Side-chain preferences of a minibinder against a HigA family antidote protein

A tryptophan on one of the target's helices is the most distinctive residue of this site, offering both a broad aromatic face and a hydrogen-bond donor. The target is a HigA family addiction module antidote protein from Hyphomicrobiales, and the binder was a 64-residue minibinder with three helices. All structures and outcomes described here were computed, and none was measured in an experiment.

Target sequence: MNAETDISPAREADLNEISAQDVEDILADYRSADDVTPMHPGELYRIWVMERRNLKVVDVARIAGISREMLHRILRGDAPITARTALGLAEAANNEPEFWLRAQMIYDLWHERERRRAKSAACA

Starting design: MKLEKLSLKTRQKIALKAIKKFEKNGKLDSSTASTFESMVASKDDPEIVNKIFGSILLFAKYNR

The two are predicted to dock like this:
Amino acid sequence: MNAETDISPAREADLNEISAQDVEDILADYRSADDVTPMHPGELYRIWVMERRNLKVVDVARIAGISREMLHRILRGDAPITARTALGLAEAANNEPEFWLRAQMIYDLWHERERRRAKSAACA
Amino acid sequence: MKLEKLSLKTRQKIALKAIKKFEKNGKLDSSTASTFESMVASKDDPEIVNKIFGSILLFAKYNR
């Protein structure tokens, strides 16, 4: 069978000119959430707040009202962002705490769905 | 074709266009879209850009 939407060698050479249709074709490949894994909200915080603004752990922990150890755990993905820590982290980030809580919710739900999918496959 | 098969600059362009599409369609609010745009534009590591793209897709999927 011939694939109607196969990317030709010539199109690969022209990838610097990305059309709206090219974006739609790529998004169609990601239609299922199973093809993507969410970043932990701590890594998002590291990238957007710490690295982009060149902020130090000691300063962010002080503003957020959490220990440096707790902040390190969050940034590593070893501890969740809770409602309490989201308020402090958002104060340091100068954004809305709902962003961090939504990131945590997405992360937690994805991993729980994956855990359940794996268990169902073993029982079926 | 998966994003991971593309060059860094192409991954960034696709992610930025996807963010704009989701913002226009109401799947991302302006603050969230701006945050992801700055993340994508500031990273020189194609693996990190790919991970950010995954979070963008999931944020857009679950934005209610």

Each trial made one substitution in the binder and was compared with the current lead, which at first was the starting design.

Trial 1, Lys43Phe, was predicted to be neutral. In the loop after the binder's second helix, the lysine had rested against target Ile47 and formed a salt bridge with target Glu51. Phenylalanine gave up the bridge but touched target Ile47 and Trp48, while binder Thr32 gained a hydrogen bond to target Arg102. These gains may have offset the lost charge pair.

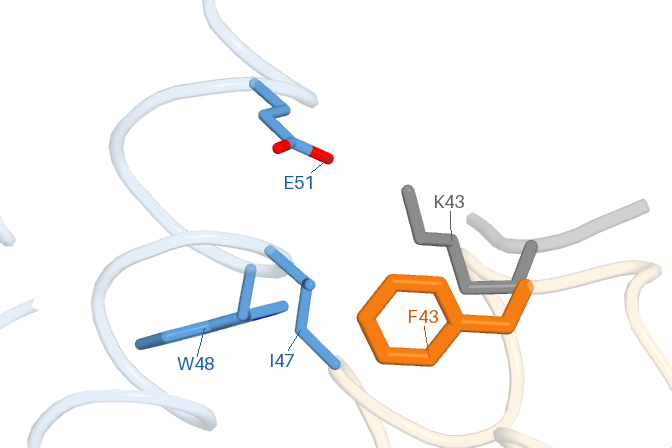
Lys43Phe, with the old side chain in gray, the new one in orange, and target Ile47, Trp48 and Glu51 in blue. Only one of the repeated predictions is pictured each time, with dashes for its possible hydrogen bonds; some don't hold up in repeat predictions, and the text doesn't count them.

In trial 2, Phe59Leu greatly reduced predicted binding. From the binder's third helix, the ring had lain against target Phe99, Arg102, Ala103 and Ile106. Of these, leucine reached only Arg102 and Ile106, which suggested that a smaller, branched side chain could not cover this helical surface as a flat ring did.

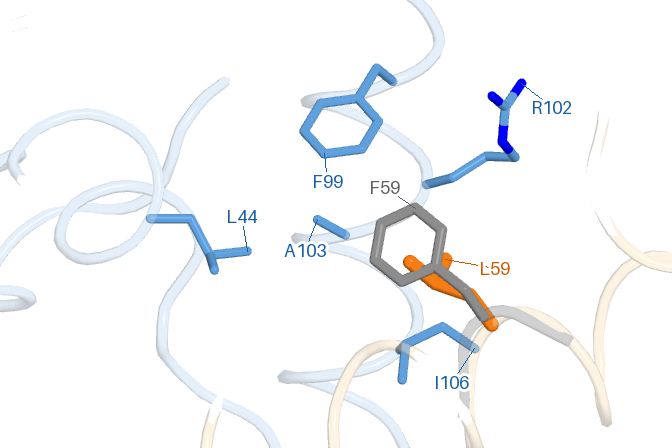
Phe59Leu with target Phe99, Arg102, Ala103 and Ile106.

Leu58Glu, in trial 3, left predicted binding unchanged. This third-helix leucine had contacted target Ala33, Val36, Pro38 and Ile106, and glutamate kept all but Ala33. Its methylene groups could probably supply much of the same packing while the charge stayed within reach of water.

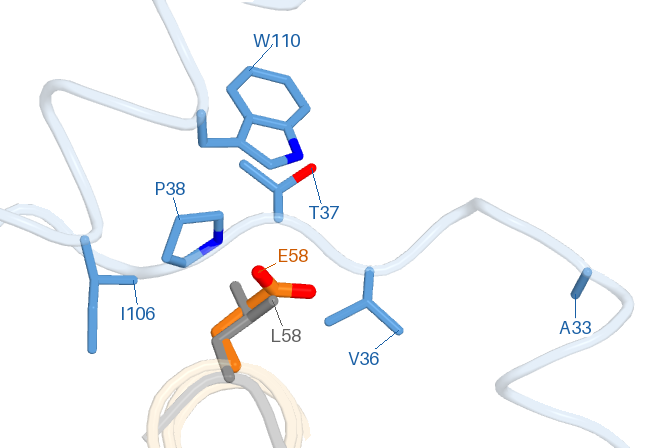
Leu58Glu beside target Ala33, Val36, Pro38 and Ile106.

Trial 4 introduced Gly54Glu, which was predicted to be harmless. The glycine, also in the third helix, had only grazed target Val36, whereas glutamate leaned on target Tyr30 and Val36. Binder Met1 and Leu3 picked up target Ile26, but binder Ser55 lost its hydrogen bond to the backbone of target Met39, perhaps cancelling the extra packing.

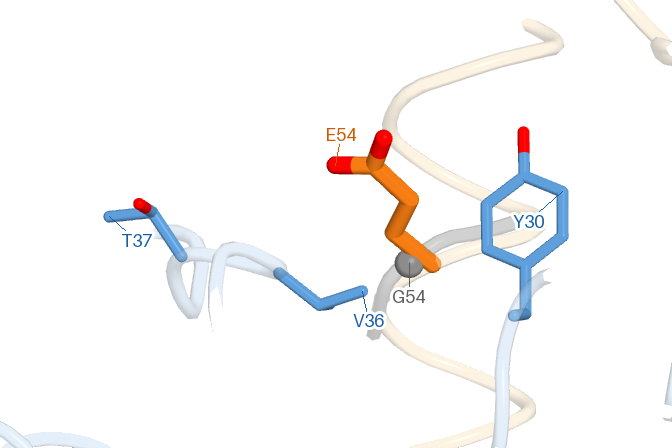
Gly54Glu near target Tyr30, Val36 and Thr37.

Predicted affinity decreased with Phe36Leu in trial 5. Both side chains touched target Phe99 from the binder's second helix, so the local partner did not change. Elsewhere, binder Lys21 and Phe22 came away from target Leu27 and binder Ser38 lost its hydrogen bond to target Trp48, although binder Asn63 gained one to target Arg102. The ring may have helped seat the binder as a whole.

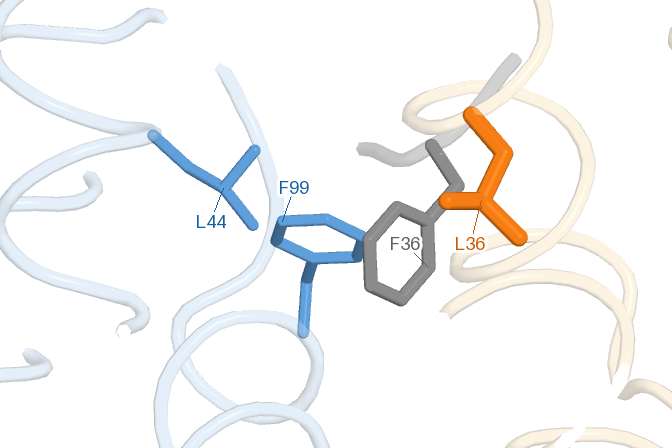
Phe36Leu with target Leu44 and Phe99.

Phe53Val was predicted to be neutral in trial 6. Like the phenylalanine, valine met target Tyr30 from the third helix, and target Leu27 exchanged its contact with binder Lys21 for one with binder Leu57. A smaller hydrophobic group apparently sufficed here.

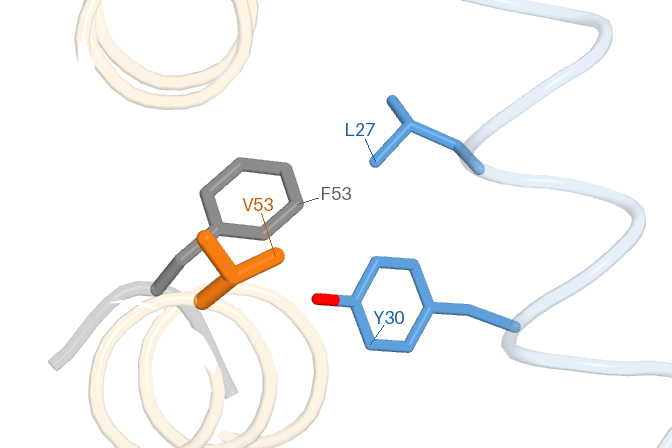
Phe53Val alongside target Leu27 and Tyr30.

Trial 7, Phe59Tyr, was predicted to be deleterious, though less so than leucine at this position. Tyrosine kept the ring's contacts with target Phe99, Arg102, Ala103 and Ile106, and added hydrogen bonds to the target backbone at Phe99 and Ala103. Burying a hydroxyl means stripping it of water and finding room for it, and those costs plausibly exceeded what the new bonds returned.

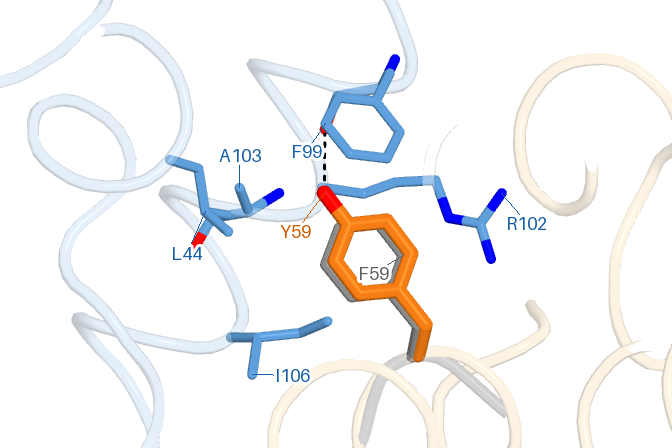
Phe59Tyr with target Leu44, Phe99, Arg102, Ala103 and Ile106.

With Ile14Leu in trial 8, predicted binding was unchanged. Either isomer sat against target Ile18 and Ile26 from the binder's first helix, so this hydrophobic patch seemed indifferent to where the side chain branched.

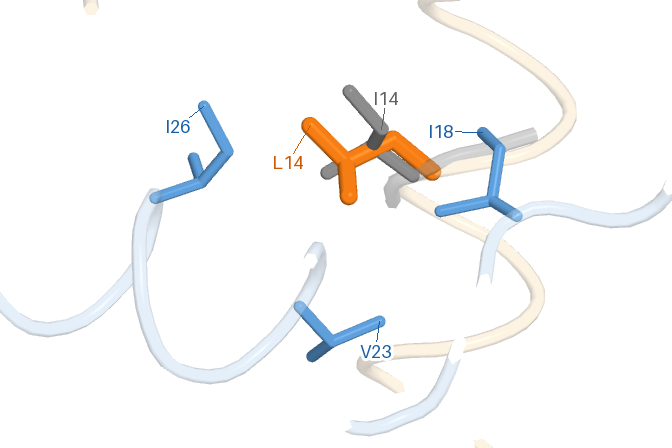
Ile14Leu near target Ile18, Val23 and Ile26.

In trial 9, Lys21Asn was predicted to be harmless. The first-helix lysine had lain along target Glu24 and Leu27, forming a salt bridge with the glutamate, while asparagine merely brushed target Val23. Salt bridges open to water often contribute little, which may have been the case here.

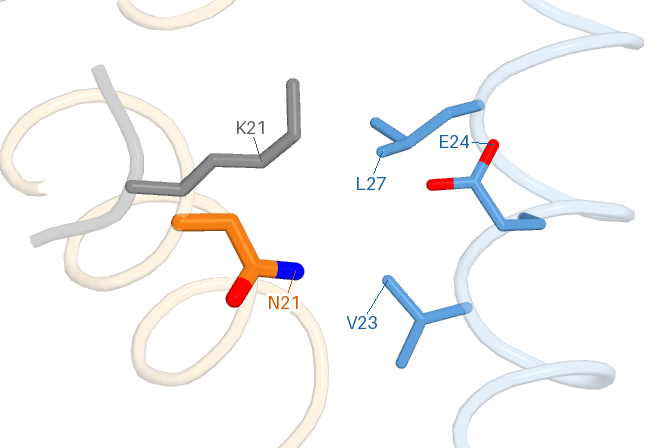
Lys21Asn with target Val23, Glu24 and Leu27.

Predicted affinity held steady after Lys13Asn in trial 10. The lysine, also on the first helix, had touched target Ile18, and asparagine found no lasting partner on the target. Binder Met1 meanwhile gained contact with target Ile26. The lysine's contribution was probably small or easily replaced.

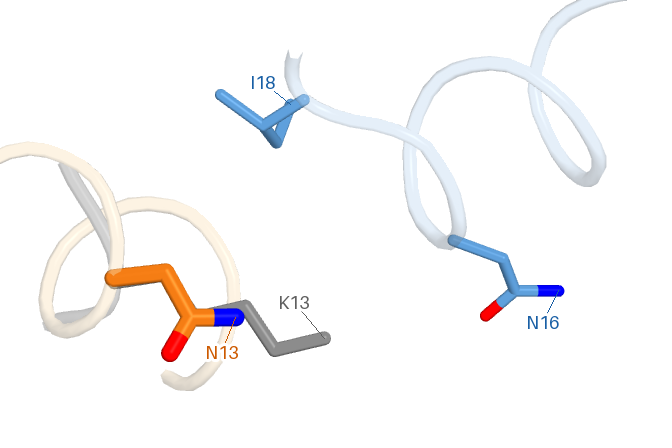
Lys13Asn beside target Asn16 and Ile18.

Trial 11 tested Lys43Trp, and the prediction was neutral. Tryptophan retained target Ile47, lost the salt bridge to target Glu51 and lay against target Arg52, which also formed a hydrogen bond with binder Ser42. As with phenylalanine, trading the charge pair for an aromatic contact appeared to be an even exchange. The starting design was still the current lead.

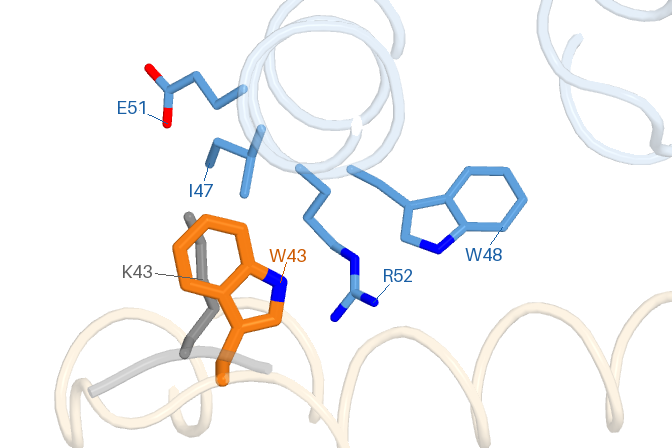
Lys43Trp with target Ile47, Trp48, Glu51 and Arg52.

In trial 12, Leu6Tyr improved predicted binding. In the loop before the binder's first helix, leucine had scarcely reached target Ile26, whereas tyrosine settled against it. The longer aromatic side chain probably covered hydrophobic surface that had been left open. This variant became the current lead, and Tyr6 was carried forward.

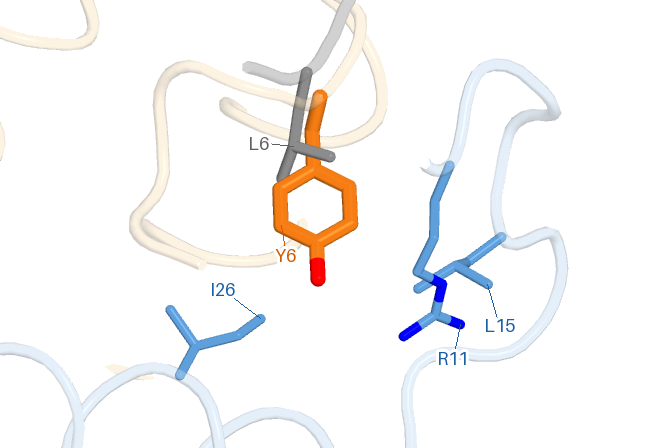
Leu6Tyr near target Arg11, Leu15 and Ile26.

Lys17Gln, in trial 13, was predicted to be neutral. The first-helix lysine had contacted target Ile18 and Val23, and glutamine kept only Val23. Binder Thr10 replaced binder Lys13 against target Ile18, and binder Ser7 lost a hydrogen bond to target Asp14. The helix seemed able to redistribute its contacts at little cost.

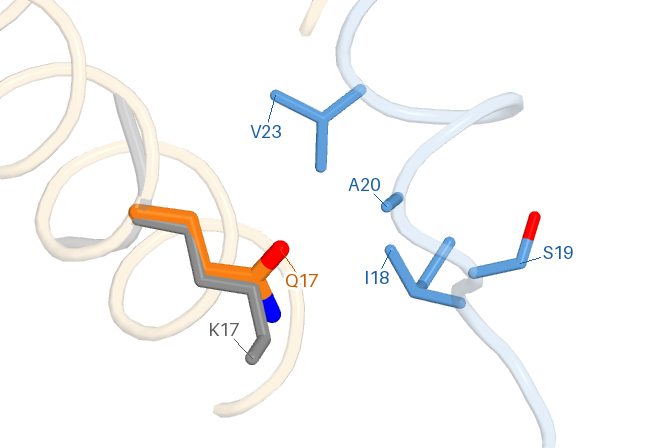
Lys17Gln with target Ile18, Ser19, Ala20 and Val23.

Trial 14, Phe59Pro, was predicted to be severely harmful. The variant could not be placed reliably on the target, so its contacts were unknown. Proline cannot match the phenyl ring's reach across target Phe99, Arg102, Ala103 and Ile106, and without a backbone amide hydrogen it may also have disrupted the binder's third helix.

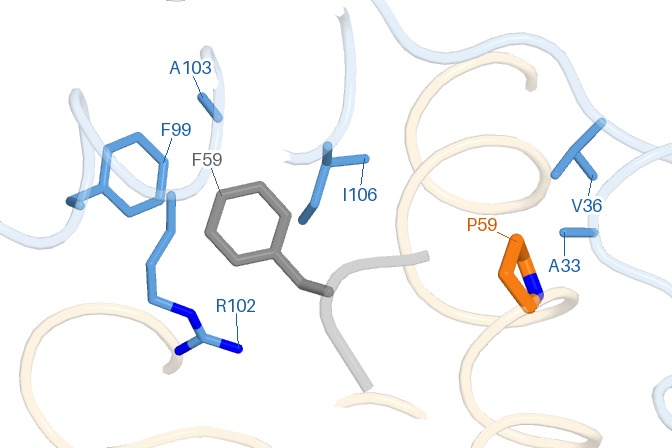
Phe59Pro laid onto the earlier design's pose, with target Phe99, Arg102, Ala103 and Ile106.

Lys21Ile left predicted affinity about where it was in trial 15. Isoleucine rested on target Val23 in place of the lysine's contacts with target Glu24 and Leu27. Binder Ile52 gained contact with target Met39, while binder Lys13 lost target Ile18. Together with the asparagine result, this suggested that the salt bridge to target Glu24 was dispensable.

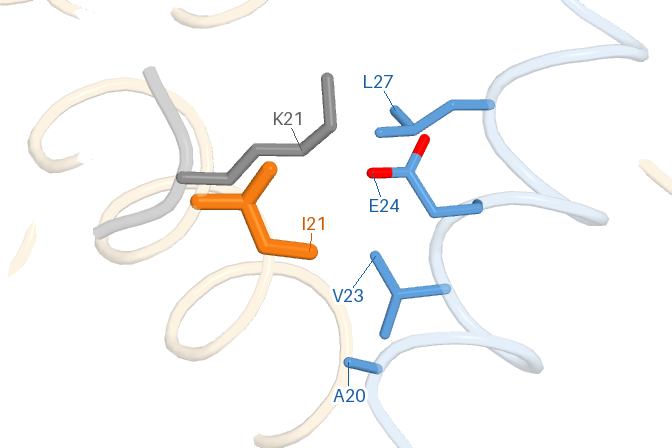
Lys21Ile beside target Ala20, Val23, Glu24 and Leu27.

In trial 16, Lys17Leu was predicted to be harmless. Like glutamine, leucine held target Val23 and let go of target Ile18, which binder Thr10 picked up, and the bond from binder Ser7 to target Asp14 again disappeared. Charged, polar and hydrophobic side chains thus served about equally here, and the current lead kept its lysine.

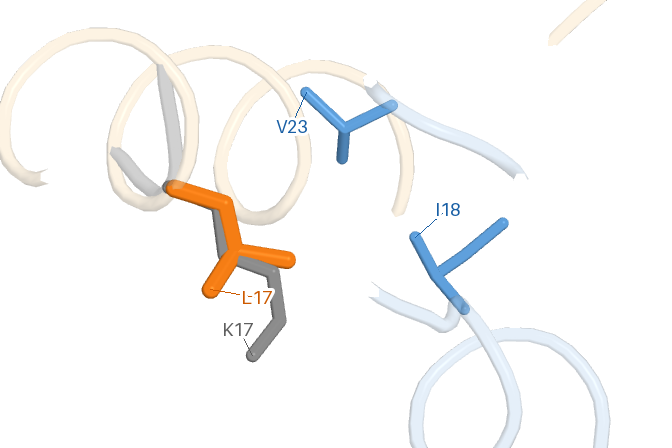
Lys17Leu with target Ile18 and Val23.

Predicted affinity increased with Lys43Glu in trial 17. The charge reversal gave up the contact with target Ile47 and the salt bridge to target Glu51, and formed a salt bridge with target Arg52. Binder Thr35 gained a hydrogen bond to target Asn95, binder Ser38 pressed against target Trp48 and binder Thr10 met target Ile18, while binder Met1 lost a backbone hydrogen bond to target Asp29. Both aromatic substitutions had removed the lysine without benefit, so the gain probably came from pairing an acid with the arginine, perhaps helped by a closer fit of the second helix. The substitution was kept.

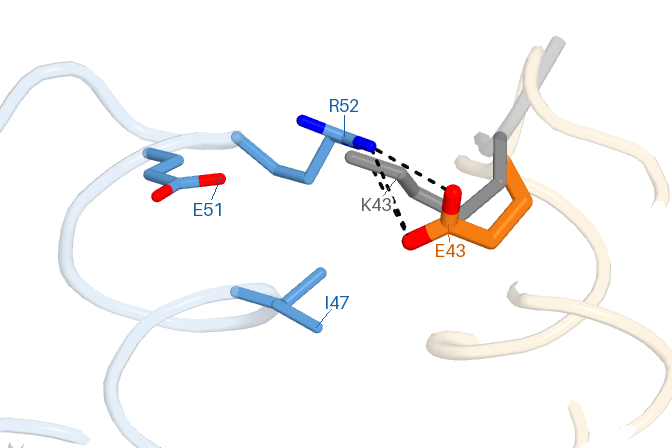
Lys43Glu with target Ile47, Glu51 and Arg52.

The best design overall combined Leu6Tyr and Lys43Glu. Its predicted binding was greatly improved over the start, and its interface was modelled with confidence.

Final design: MKLEKYSLKTRQKIALKAIKKFEKNGKLDSSTASTFESMVASEDDPEIVNKIFGSILLFAKYNR

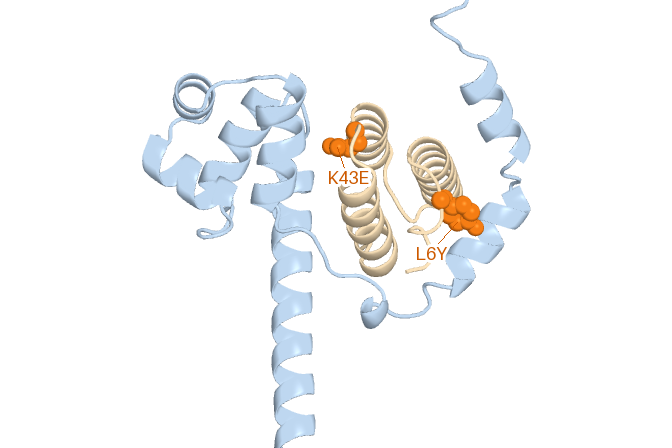
The whole final complex, with the target in pale blue, the binder in pale orange and the side chains from Leu6Tyr and Lys43Glu as orange spheres.

The predictions favored an interface built on binder Phe59, against target Phe99, Arg102, Ala103 and Ile106, supported by binder Phe36 on target Phe99. They also favored a large side chain such as tyrosine at binder position 6 to reach target Ile26, and an acid at binder position 43 to pair with target Arg52. Binder Met39, on target Leu44, Trp48 and Phe99, and binder Tyr62, on target Ile106 and Arg113, also belonged to the modelled interface but were never varied.

Binder positions 14 and 53 each accepted another hydrophobic residue, 54 and 58 accepted glutamate, and the lysines at 13, 17 and 21 could be replaced singly, all without predicted gain. The changes to avoid, according to the predictions, were shrinking binder Phe36 or Phe59 to leucine, and putting either a ring hydroxyl or a proline at position 59.